A binder for the DUF302 domain-containing protein from Exiguobacterium faces a surface of mixed chemistry. The site is largely helical, with acidic and basic side chains close together and nonpolar residues among them. Covering it displaces water from charged and greasy groups alike, and each kind needs a suitable partner.

Target sequence: MFDYTVTSHHDLDRVMTQLKQALSEASFGVLWEFDLAKKFEEKELSFAENYHILEVCQPKEAHRVVSHDLRAGYFLPCKIVVYTEDGQTKIGMPKPTALMDLADEAALQTVAEEVEHTLRHVIDQSAQ

The binder is an antibody Fv with these starting heavy and light chains: VH: EVQLVQSGAEVKKPGASVKVSCKASGYTFTDIDMHWVRQAPGQGLEWIGGIMLFFDATFYRRKFQGRVTMTADTSTSTVYMELSSLRSEDTAVYYCARDLSLSSYAFYWGQGTLVTVSS VL: DVQVTQSPSSLSASVGDRVTITCRSSESLSRILLIQHLSWYLHKPGKAPQLLIYEADNLESGVPDRFSGSGSGTDFTLTISSLQPEDFATYYCQQELLKPYTFGQGTKVEIK

Every structure and binding effect described here is computed, not measured. Binder residues are marked heavy or light, and numbering runs sequentially along each chain instead of following an antibody scheme. Each trial alters the current lead, the best design so far, and is compared with it.

Trial 1. Heavy A57, in CDR-H2, has no consistent contact with the target. Is predicted binding impaired by heavy A57T?

Result: Yes, it is predicted to be impaired, and the starting design remains the current lead. The variant cannot be placed reliably on the target, so contacts offer no explanation.

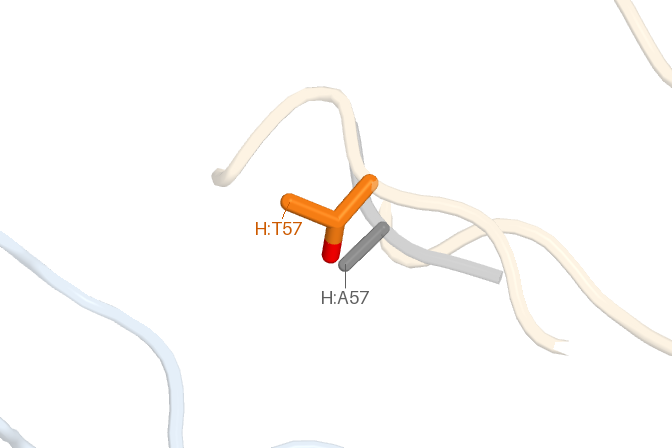
Heavy A57T, with no target residue near enough to draw; close-ups show the old side chain in gray, the new one in orange and target residues in blue. These views use one predicted model apiece and draw its polar contacts as dashes; a bond that most other predictions lack is treated as absent in the text.

Trial 2. Heavy F55 in CDR-H2 lies against target G29, V30, L31 and P59. Heavy Y105 in CDR-H3 hydrogen-bonds to target Q58 and rests on K60. How do you expect heavy F55V and heavy Y105E together to affect complex formation?

Result: Complex formation is predicted to be disfavoured, and the pair is dropped. No dependable bound structure emerges. Removing both aromatic rings probably costs buried surface, but the blame cannot be divided between the substitutions.

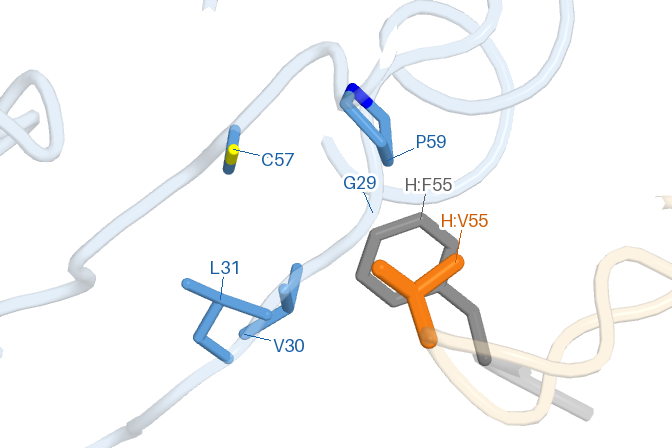
Heavy F55V beside target G29, V30, L31, C57 and P59.

Trial 3. Heavy S101 in CDR-H3 makes a backbone hydrogen bond to target K60. Does heavy S101D sacrifice modelled binding strength?

Result: No, modelled strength improves, and this variant becomes the current lead. Heavy D101 keeps the backbone bond, while heavy S104 replaces heavy L102 as another backbone partner of target K60. Heavy Y105 adds a hydrogen bond to target E61 and packing against R64. The aspartate forms no salt bridge, so it may act by adjusting the loop or through longer-range attraction to the target's basic residues.

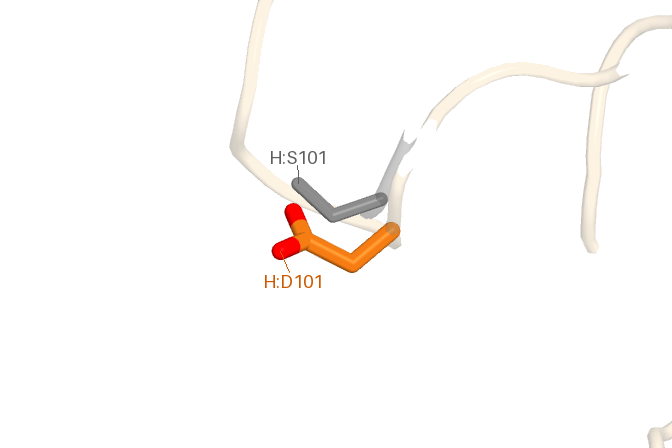
Heavy S101D, with no target residue near enough to draw.

Trial 4. Light H37 in CDR-L1 only grazes target E61. What verdict would you give light H37N for binding the target?

Result: Very unfavourable; predicted binding goes down sharply, and the histidine stays. The variant's position on the target is uncertain, and so faint an original contact does not explain the loss. The ring may help support the neighbouring loops in a way that the smaller asparagine cannot.

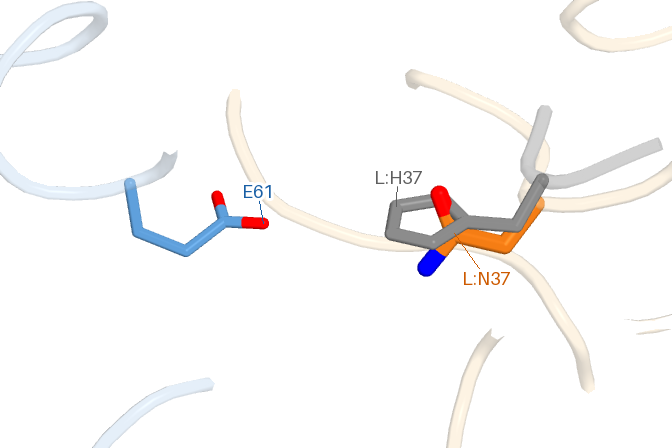
Light H37N beside target E61.

Trial 5. In the current lead, heavy Y105 hydrogen-bonds to target Q58 and E61 and lies against K60 and R64. Which word fits the heavy Y105S variant's predicted binding: stronger or weaker?

Result: Much weaker, by prediction, so the tyrosine is retained. There is no trustworthy model of the new complex. Tyrosine can cover the hydrocarbon stems of lysine and arginine while extending a hydroxyl to polar partners. Serine also has a hydroxyl, but is probably too short for either job.

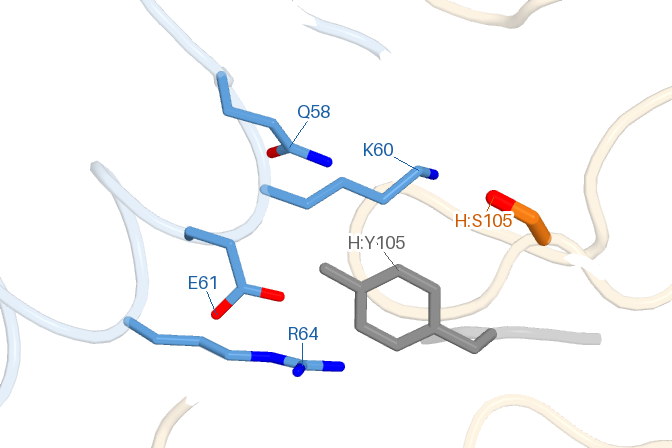
Heavy Y105S among target Q58, K60, E61 and R64.

Trial 6. Heavy S103 in CDR-H3 meets target R64 through a backbone hydrogen bond. Is computed binding impaired by heavy S103E?

Result: Not at all; computed binding is enhanced, and the substitution joins heavy S101D in the current lead. Heavy E103 preserves the backbone bond and also reaches target H63, both hydrogen-bonding to it and resting against it. Light L33 gains packing with target R64. Glutamate's extra length likely allows the histidine contact, and its charge should suit this basic stretch of helix.

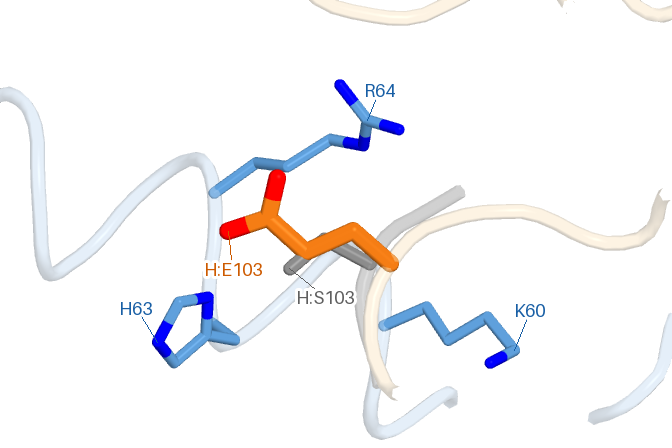
Heavy S103E beside target K60, H63 and R64.

Trial 7. Heavy F54 in CDR-H2 leans on target L31, and heavy D101 has its backbone bond to target K60. What do you predict for complex formation with heavy F54E plus heavy D101E?

Result: Complex formation is predicted to be disfavoured, and neither substitution is kept. Heavy E54 only skims target L31 and P59, heavy E101 retains the backbone bond, and heavy F59 loses its packing with target Q21. A carboxylate is plausibly a poor replacement for a ring beside leucine, although the longer acid at heavy 101 could also contribute.

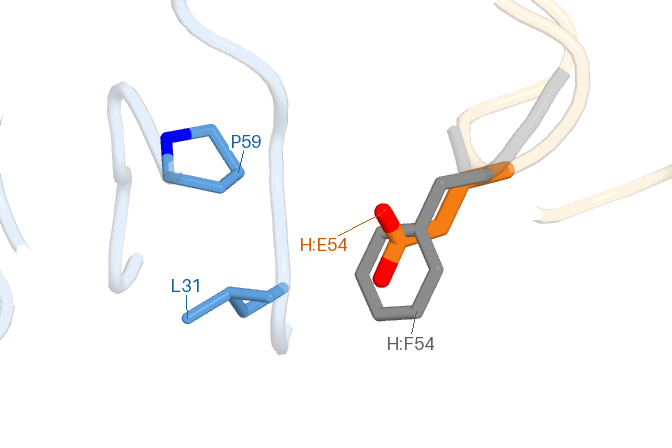
Heavy F54E beside target L31 and P59.

Trial 8. Light I32 in CDR-L1 nestles against target E61, V65 and V111, with a backbone hydrogen bond to E114. Does light I32V sacrifice predicted binding strength?

Result: No, predicted strength is roughly preserved, and the current lead stays as it is, with isoleucine. Light V32 no longer reaches target V65 but maintains the other contacts. This suggests that the extra carbon of isoleucine adds little here.

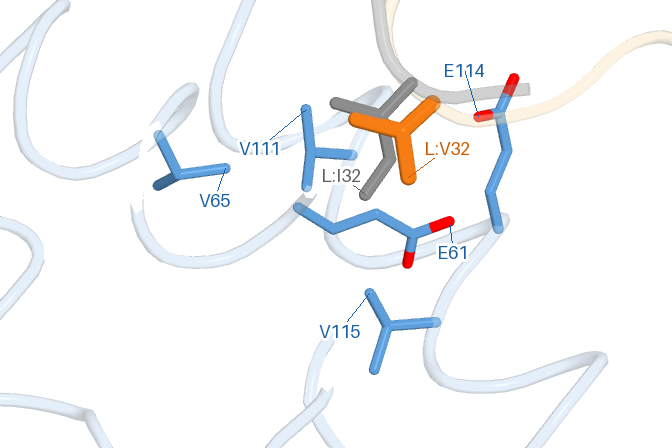
Light I32V among target E61, V65, V111, E114 and V115.

Trial 9. In CDR-H2, heavy A57 still lacks a regular target partner, and heavy T58 just brushes target Q21 and S24. What verdict would you give heavy A57T combined with heavy T58V?

Result: Favourable; predicted binding goes up, and both enter the current lead. Heavy T57 grazes target S24, and heavy V58 remains only lightly in touch with target Q21 and S24. Farther away, light R31 gains packing and a salt bridge with target E61, plus a hydrogen bond to T118. Packing is lost between heavy F59 and target Q21, and between light I32 and target V65.

The benefit may be indirect, through a shift in how the antibody sits. Heavy A57T alone fares worse in trial 1, but that is a different background and heavy T58V is not tested alone, so the credit belongs to the pair.

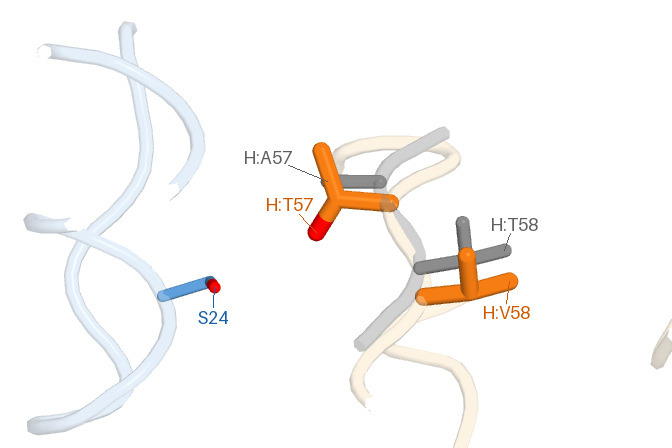
Heavy T58V and heavy A57T near target S24.

Trial 10. Heavy F59 in CDR-H2 now rests against target E25. Stronger or weaker: which do you expect for the heavy F59Y variant's binding?

Result: Weaker, in the prediction, so phenylalanine stays. Heavy Y59 lies against target Q21 and E25 and hydrogen-bonds to E25, yet light R31 loses its hold on target E61 and T118. The local gain seems to be outweighed by losses elsewhere in the interface.

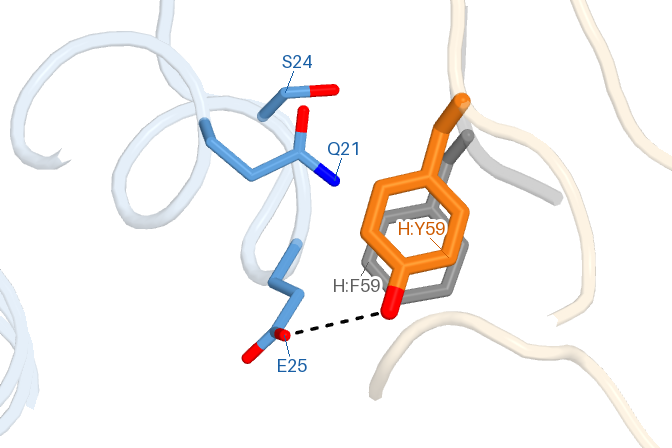
Heavy F59Y beside target Q21, S24 and E25.

Trial 11. Heavy E103 has packing and a hydrogen bond with target H63, along with its backbone bond to target R64. Is modelled binding impaired by heavy E103R?

Result: Yes, modelled binding is severely impaired, and glutamate is kept. Heavy R103 holds the backbone bond but loses target H63 and brings positive charge close to R64. Heavy F54 parts from target L31, and light R31 from target E61. New packing of light I32 with target V65 and a hydrogen bond from light H37 to target E61 do not compensate. Charge is a likely cause, since it fits the order at this position: glutamate ahead of serine, and far ahead of arginine.

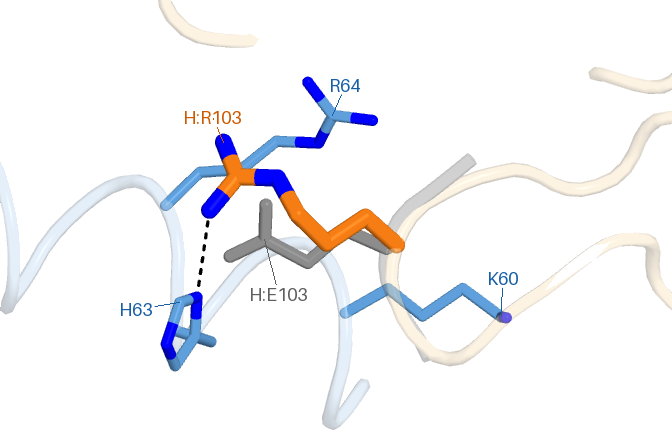
Heavy E103R beside target K60, H63 and R64.

Trial 12. Heavy M52 in CDR-H2 lies across target S24 and S27. What outcome do you predict for complex formation with heavy M52T?

Result: Complex formation is predicted to be strongly disfavoured, leaving the current lead unchanged. Heavy T52 makes no lasting target contact. Heavy D99 gains packing with target K60, but light L33 comes away from target H68, and hydrogen bonds vanish between light R31 and target T118 and between light K99 and the target S24 backbone. Short, branched threonine probably cannot span the gap that flexible methionine fills.

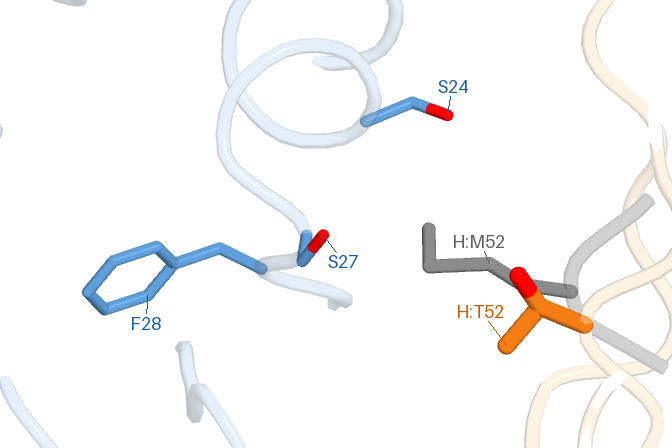
Heavy M52T near target S24, S27 and F28.

Trial 13. Light L98 in CDR-L3 sits against target A26. Does light L98V sacrifice computed binding strength?

Result: Yes, a great deal of computed strength is sacrificed, and leucine remains. Light V98 touches target E25 instead, and light R31 loses its contacts with target E61 and T118. Valine is still nonpolar, but apparently lacks the reach to meet the small alanine without disturbing the fit.

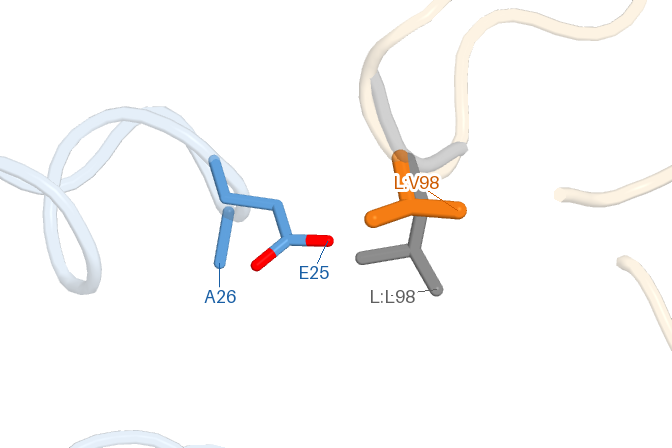
Light L98V beside target E25 and A26.

Trial 14. Light R31 in CDR-L1 lies along target E61, forms a salt bridge with it, and hydrogen-bonds to target T118 and the E114 backbone. What is your verdict on light R31T?

Result: Very unfavourable; predicted binding falls steeply, and arginine stays. Light T31 merely rests against target E114, and light L33 loses target H68. Heavy F55 and heavy D99 gain packing with target C57 and K60, respectively, and heavy Y105 gains a hydrogen bond to target E61. These additions apparently cannot replace arginine's charge and reach.

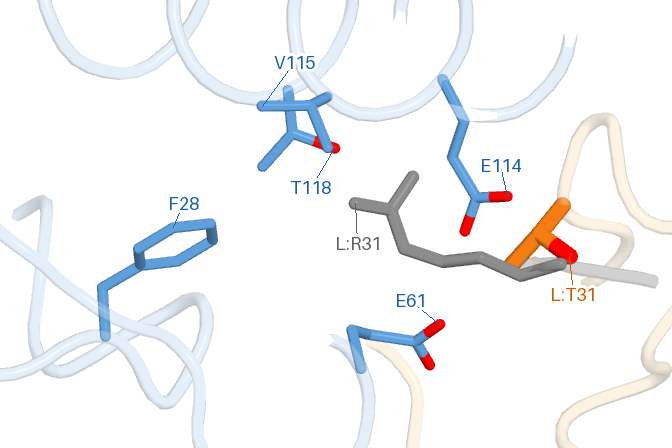
Light R31T among target F28, E61, E114, V115 and T118.

The best design overall comes from trial 9 and carries heavy A57T, T58V, S101D and S103E. It is predicted to bind far better than the start, with moderate confidence in the modelled interface.

Its sequence: VH: EVQLVQSGAEVKKPGASVKVSCKASGYTFTDIDMHWVRQAPGQGLEWIGGIMLFFDTVFYRRKFQGRVTMTADTSTSTVYMELSSLRSEDTAVYYCARDLDLESYAFYWGQGTLVTVSS VL: DVQVTQSPSSLSASVGDRVTITCRSSESLSRILLIQHLSWYLHKPGKAPQLLIYEADNLESGVPDRFSGSGSGTDFTLTISSLQPEDFATYYCQQELLKPYTFGQGTKVEIK

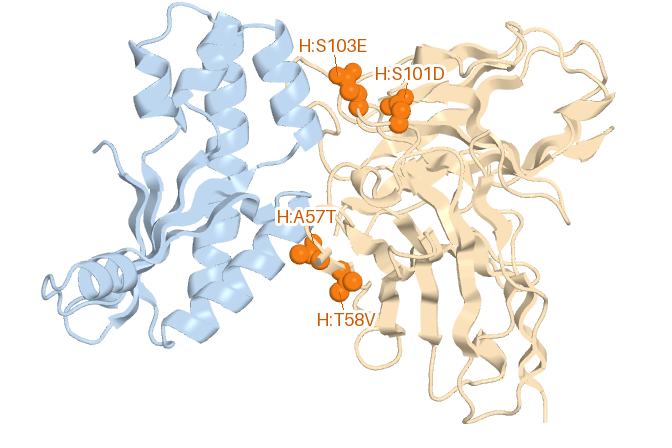
The whole final complex, with the target pale blue, the binder pale orange and side chains that differ from the start as orange spheres.

What does this target want from a binder? Facing target K60, H63 and R64, the predictions favour an acidic CDR-H3, with aspartate at heavy 101 and glutamate at heavy 103, alongside a tyrosine at heavy 105. Salt bridges from heavy D99 to target K60 and from light E55 to target R64 fit this picture, though no trial tests them. Target E61 and E114 call for the opposite charge, supplied by arginine at light 31.

For packing, the predictions favour side chains with reach: methionine at heavy 52 and leucine at light 98. The phenylalanines at heavy 54 and 55 cover the patch around target L31 and look worth keeping, though each is replaced only as part of a pair. Heavy T57 and V58 are favoured together, while light 32 accepts isoleucine or valine. The predictions argue against positive charge at heavy 103, shortening the main contact residues, asparagine for light H37, and tyrosine for heavy F59, despite the hydrogen bond it adds.